# A nanobody against a HIT family protein

The binder covers a mixed surface on a HIT family protein from Pseudomonadota, where hydrophobic side chains from helices lie beside loops and acidic residues. It is a 116-residue nanobody that reaches the target through its three variable loops, CDR1 to CDR3, and part of its framework. All complexes here are modelled, and the binding outcomes drawn from them are predictions rather than measurements.

Target sequence: MFTLHPQLANDCAVVGDYPICRVLLNKQFSQFPWLILVPKRTALRDLTDMPEQDYLPVMEEVRAAHDGLRDLTGADKMNMGAIGNMVPQLHIHLIARFKDDACWPKPVWGNAEAIPYDADALVKMVETLRETLDVTLVSE

Starting nanobody: QVQLQESGGGLVQAGGSLRLSCVASGRTSNIVQWVWFRQAPGKERKFVAAIILFTIHYAESVKGRFTISRDNAKNTVHLQMNSLKPEDTAVYYCHSRVSGPIGGYWGKGTQVTVSS

Co-folded model of the target and the binder:
């Protein structure tokens, strides 16, 4: 049974689902539009823990979210990574970067303060992302 | 394909207020960000304020004094500048980013001069 790690659930809003990945919005850093994709599989820690049949479909979902976020935001560059030192459940970051953002050209980790979305902005952002990324809504 | 024109600059005494406007024309339906920058003589262009989709952000030096807003019906972004200081003296530039693979557009700038 797939269960989202508590820290991801706490720090993110659920945007929706692709067939394999759950798409999240990091709600703690509003200054960087920041998606997190989590393959809906049990016991995945690193990329190579994924079943072989999932590699290409997951990468297609990553590509779709990557391109959708880039186009939505007008980003100068996209950053992508999977780190997982604190939250070991496999999750893939996709972050829109701007040459005038708070910490360009450094990575965002360790170089920017959290500036959470306010409630109204979060609702609008999630609604816009749902349309842009063409995800399926998740039942509560 | 987007043209930006700033207005509202001028000379004002310290403690005063100005309201800058930036009007976009052309293919404006794709604008997803509005950003104000400023550039003092001999200095680098610096971030002032932005609307990024649904969020608003300010440089620390202007928080509480400046307010960014937009009027989507008129394709206009505003910067209300209160409690002005001589250090706010600069040319203020409007910048917009559009959705899609192509970046952004710059206005020509408007001079703001704050006398003590």
């Amino acid at each position: 049974m797939f269960t989202l790690h508590p820290q991801l659930a706490n720090d993110c809003a659920v945007v929706g689902d692709y067939p394999i990945c759950r798409v999240l919005l990091n709600k703690q850093f509003s200054q960087f539009p920041w998606l997190i994709l989590v393959p809906k599989r049990t016991a995945l820690r690193d990329l190579t823990d994924m079943p072989e049949q999932d590699y290409l479909p997951v990468m297609e979902e990553v590509r779709a979210a990557h391109d959708g976020l880039r186009d939505l935001t007008g980003a100068d560059k996209m950053n992508m990574g999977a780190i997982g030192n604190m939250v070991p459940q496999l999750h893939i970051h996709l972050i829109a970067r701007f040459k005038d953002d708070a910490c360009w050209p450094k990575p965002v980790w360790g170089n920017a303060e959290a500036i959470p979305y306010d409630a109204d902005a979060l609702v609008k952002m999630v609604e816009t992302l749902r349309e842009t990324l063409d995800v399926t809504l998740v039942s509560e | 394909q987007v043209q930006l024109q700033e207005s509202g600059g001028g000379l004002v005494q310290a403690g005063g207020s100005l309201r800058l406007s930036c009007v976009a024309s052309g293919r404006t339906s794709n604008i997803v960000q509005w950003v104000w920058f400023r550039q003092a003589p001999g200095k680098e262009r610096k971030f002032v304020a932005a609307i990024i989709l649904f969020t608003i952000h300010y440089a620390e030096s202007v928080k509480g004094r400046f307010t960014i807003s937009r009027d989507n019906a008129k394709n206009t972004v505003h910067l209300q500048m209160n409690s002005l200081k001589p250090e706010d003296t600069a040319v203020y530039y409007c910048h917009s980013r559009v959705s899609g693979p192509i970046g952004g557009y710059w206005g020509k700038g408007t001079q703001v001069t704050v006398s003590s």

Numbering is sequential along each chain and follows no antibody scheme. Each trial makes one mutation in the working design, the best so far, and is compared with it.

## The target's aspartates and helical face

Introduced into this binder, Arg97Leu is a large setback for predicted binding. Arg97, in CDR3, forms salt bridges with the target's Asp76 and Asp100 and rests against its Phe98. With leucine, the nanobody cannot be placed reliably on the target, probably because a shorter, uncharged side chain leaves the carboxylates without their partner.

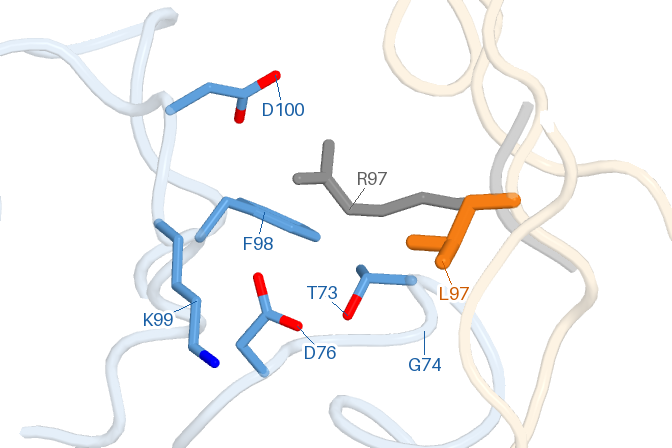
Arg97Leu near target Asp76, Phe98 and Asp100, with the old side chain gray, the new one orange and target residues blue. Here and below, any dashes link polar atoms that lie close in one sampled model; the text counts only contacts that most of the models share.

If Val35Lys is made, binding to the target is likely to be better. Val35, in CDR1, only grazes the target's Asp100, whereas lysine lies against it and forms a salt bridge. Added reach and a complementary charge plausibly account for the gain. Lys35 enters the working design.

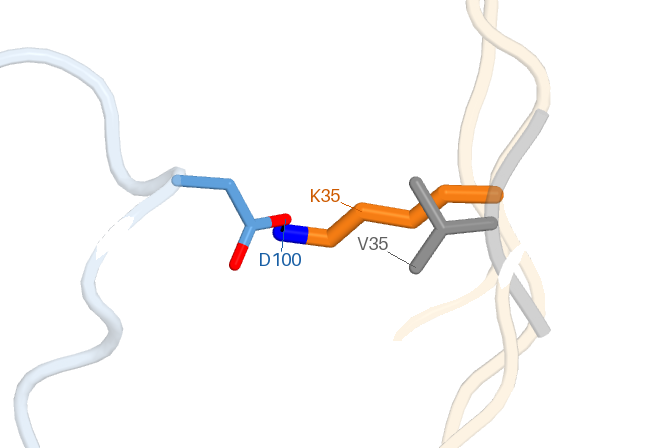
Val35Lys beside target Asp100.

Leu53Glu is predicted to weaken binding to the target greatly. Leu53, in CDR2, sits against the target's Leu72 and Met125, and the glutamate variant has no dependable docked position. Burying a carboxylate between these nonpolar side chains would cost it its water with little in return.

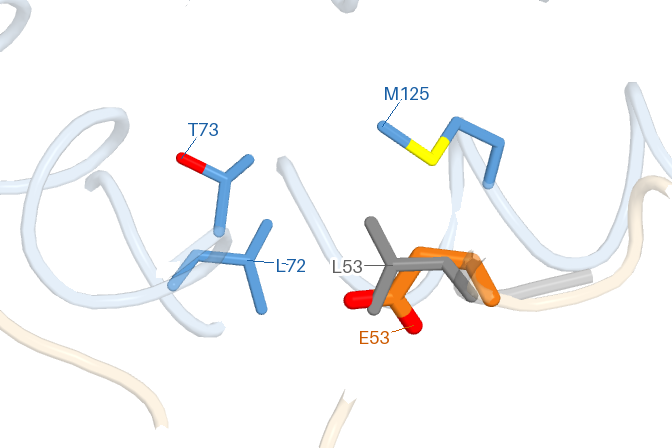
Leu53Glu laid onto the earlier design's pose, with target Leu72, Thr73 and Met125.

## Around Gly74 and Met125 of the target

For Pro101Leu, the takeaway is that predicted binding improves greatly. Pro101, in CDR3, has no consistent contact with the target, and leucine merely brushes the target's Gly74, too little to explain the gain. Elsewhere, binder Lys35 and Ser99 gain hydrogen bonds to the backbone of target Asp100 and Asp71, respectively, and binder His95 meets target Asp100. Removing the proline's constraint may let the loop settle more favorably. Leu101 is carried forward.

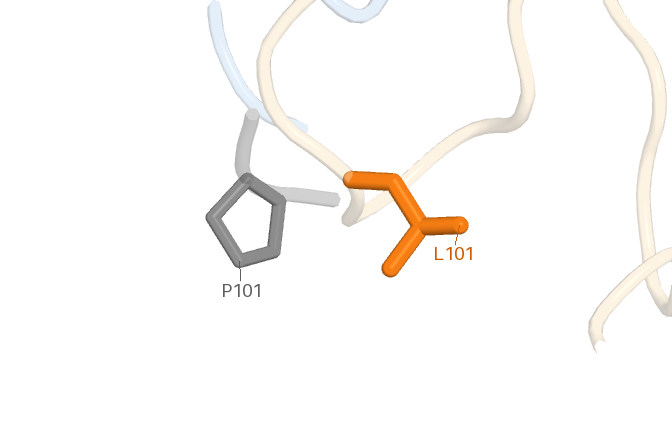
Pro101Leu, with no target residue close enough to be drawn.

In this binder, Phe54Ile is a major setback for modelled binding. The ring of Phe54, in CDR2, covers the target's helical Ala121, Lys124, Met125 and Thr128. With isoleucine, the arrangement of the complex becomes uncertain. Hydrophobicity alone seems insufficient here, perhaps because a smaller, branched side chain cannot span the helix as a flat ring does.

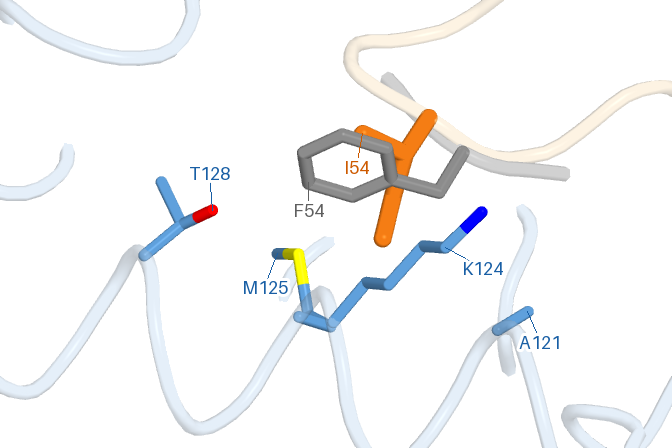
Phe54Ile against target Ala121, Lys124, Met125 and Thr128.

With Gly103Arg, binding is likely to be far poorer. Gly103, in CDR3, lightly contacts the target's Gly74 and Asp76. Arginine might in principle pair with that aspartate, but the variant yields no reliable complex. The position may lack room for a large side chain, or the loop may need glycine's backbone freedom.

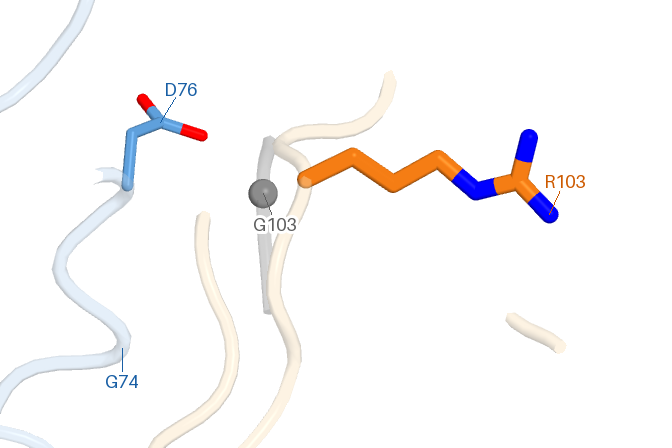
Gly103Arg laid onto the earlier design's pose, near target Gly74 and Asp76.

## The surfaces at target Thr73 and Tyr117

Val32Tyr leaves predicted binding essentially unchanged. Val32, in CDR1, leans on the target's Thr73, and tyrosine extends this contact to its Pro33 and Leu72. Binder Gln33 and Gly103 gain hydrogen bonds to target Asp100 and Gly74, respectively. However, binder Phe54 loses target Thr128, and binder Ser99 loses its bond to the backbone of target Asp71. These shifts may cancel, and the working design keeps valine.

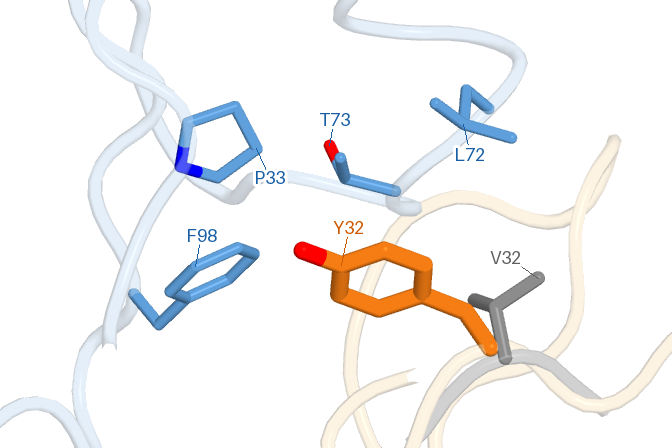
Val32Tyr among target Pro33, Leu72, Thr73 and Phe98.

The takeaway for Thr55Pro is that modelled binding improves. Thr55, in CDR2, contacts the target's Ser30 and Tyr117, and proline keeps both while adding Ala121. Binder Ile52 gains contact with target Pro33 and binder His57 with target Ile115, although binder His95 leaves target Asp100. The gain may come from a closer fit of CDR2 as a whole. Pro55 joins the working design.

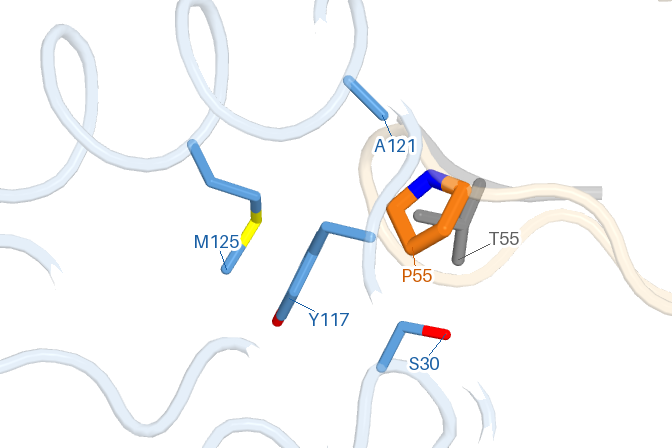
Thr55Pro near target Ser30, Tyr117, Ala121 and Met125.

Introduced into the working design, Val32Thr is a setback for predicted binding. Threonine has nearly the shape of valine, but firm contact with the target's Thr73 gives way to glancing contact with Leu72 and Thr73. Binder Ser99 loses a hydrogen bond to the backbone of target Leu72, while binder Gln33 gains contact with target Phe98. A hydroxyl may suit this spot less well than the methyl it replaces.

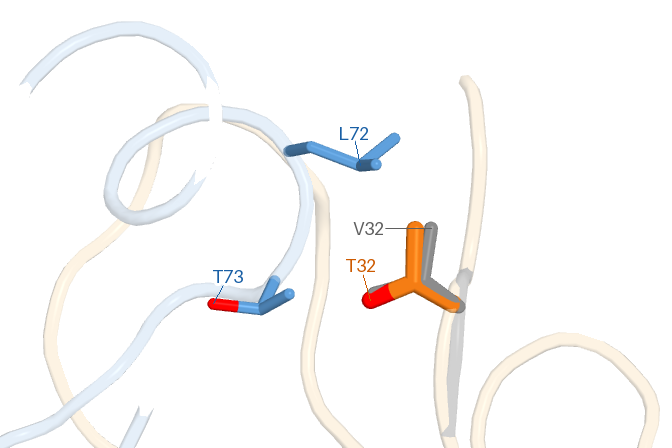
Val32Thr beside target Leu72 and Thr73.

If Pro55Ser is made, binding is expected to be comparable. Serine only skims the target's Ser30, Tyr117 and Ala121, which proline contacts fully, and binder Gly103 gains a backbone hydrogen bond with target Gly74. Proline's ring therefore appears dispensable, and the earlier gain may owe something to removing threonine's branched side chain. Pro55 stays.

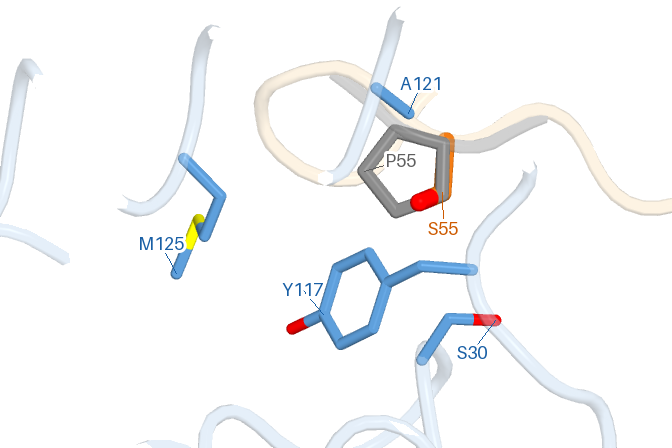
Pro55Ser near target Ser30, Tyr117, Ala121 and Met125.

## The target's Asp71 to Asp76 segment

Leu53Pro sharply weakens predicted binding, although proline still contacts the target's Leu72 and Met125. Binder Ile52 loses target Gln31 and Pro33, and binder Lys35 loses its hydrogen bond to the backbone of target Asp100. Binder Val32 gains contact with target Leu72, and binder Gln33 bonds to the backbone of target Thr73 and Gly74, but these do not compensate. Proline may distort CDR2. Taken with the glutamate result, this suggests that the position needs both nonpolar bulk and an ordinary backbone.

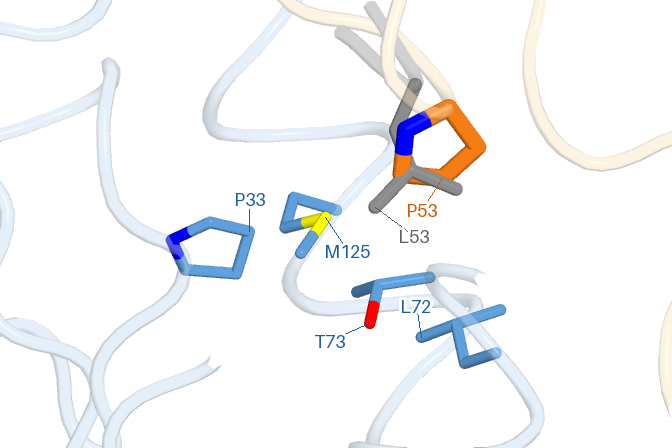
Leu53Pro among target Pro33, Leu72, Thr73 and Met125.

For Arg97Lys, the takeaway is that computed binding deteriorates greatly. Lysine preserves the salt bridge with the target's Asp76, the hydrogen bond to its Gly74 backbone and the contact with its Phe98, but loses the salt bridge with its Asp100. Binder Lys35 and Ser99 also lose hydrogen bonds to the target backbone, and binder His57 loses target Ile115. Positive charge alone appears inadequate, as arginine's broad guanidinium group can probably span the aspartates in a way that neither lysine nor leucine can.

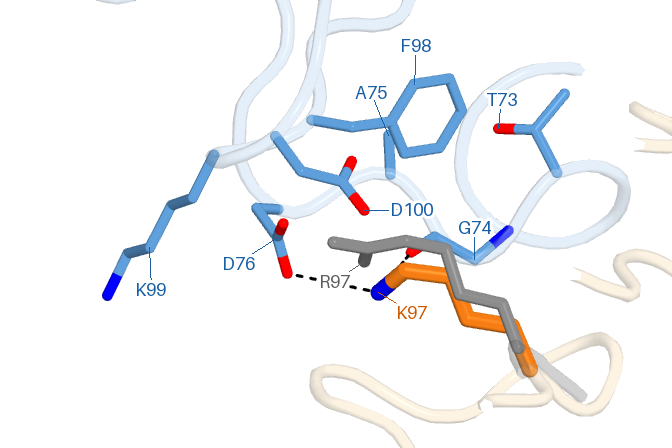
Arg97Lys near target Gly74, Asp76, Phe98 and Asp100.

Placed in this binder, Ser99Asn is a setback for modelled binding. Ser99, in CDR3, hydrogen bonds to the backbone of the target's Asp71 and Leu72 and nestles against Leu72. Asparagine makes only faint contact with these residues. Though polar, its longer amide probably cannot take the place of the small hydroxyl.

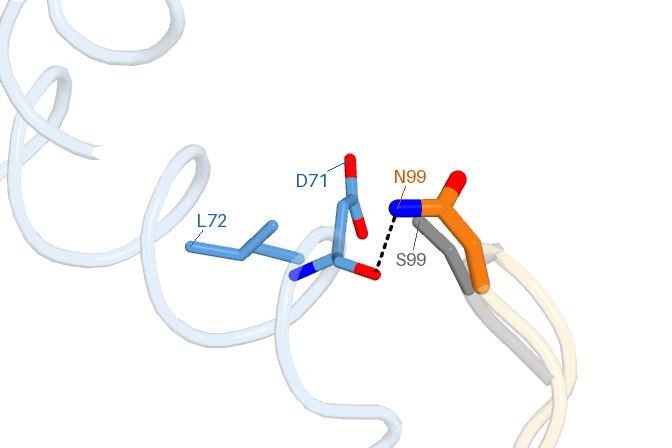
Ser99Asn beside target Asp71 and Leu72.

If Val32Ile is made, binding is likely to be poorer. Isoleucine keeps valine's contact with the target's Thr73, while binder Ser99 no longer rests against target Leu72. The contacts do not fully explain the decline, and size alone is an unlikely cause because the larger tyrosine is tolerated.

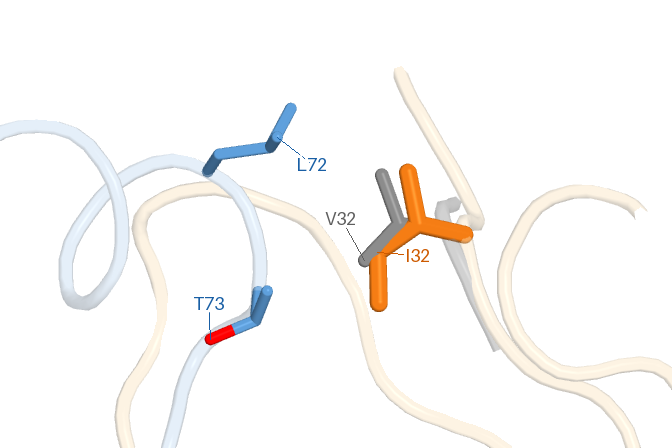
Val32Ile beside target Leu72 and Thr73.

Ser99Leu is predicted to weaken binding to the target. Leucine retains contact with the target's Leu72, but its side chain cannot make serine's hydrogen bonds to the backbone of Asp71 and Leu72. As with asparagine, the loss of these bonds is the likely cost.

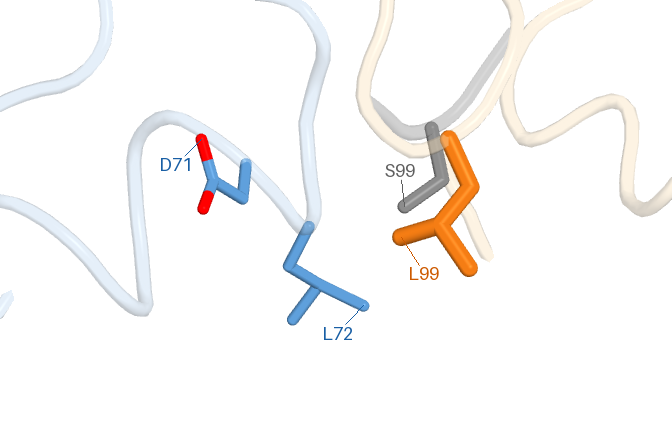
Ser99Leu beside target Asp71 and Leu72.

## The assembled interface

The best design carries Val35Lys/Thr55Pro/Pro101Leu. It is predicted to bind far better than the starting nanobody, and its interface is modelled with confidence.

Final nanobody: QVQLQESGGGLVQAGGSLRLSCVASGRTSNIVQWKWFRQAPGKERKFVAAIILFPIHYAESVKGRFTISRDNAKNTVHLQMNSLKPEDTAVYYCHSRVSGLIGGYWGKGTQVTVSS

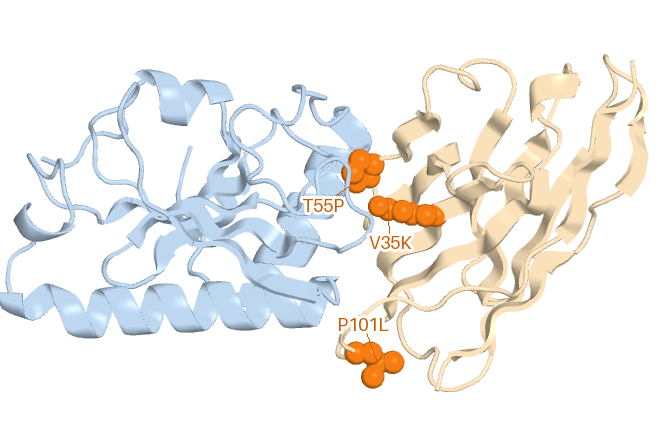
The whole final complex, with the target pale blue, the binder pale orange and the side chains that differ from the start as orange spheres.

At the target's acidic site, the predictions favor arginine at binder position 97, bridging Asp76 and Asp100, and lysine at 35 as a further partner for Asp100. On the helical face, they favor leucine at binder position 53 against Leu72 and Met125, and phenylalanine at 54 across Ala121, Lys124 and Met125. The target's backbone at Asp71 and Leu72 is best met by the small hydroxyl of binder Ser99.

Around these anchors, the predictions favor leucine over proline at binder position 101 and glycine over arginine at 103. They accept proline or serine at 55, and valine or tyrosine at 32. They argue against glutamate or proline at 53, leucine at 97, and asparagine or leucine at 99. Even seemingly mild exchanges, such as Arg97Lys, Phe54Ile, Val32Ile and Val32Thr, are predicted to cost binding, so this surface appears to demand a match in shape as well as in charge and hydrophobicity.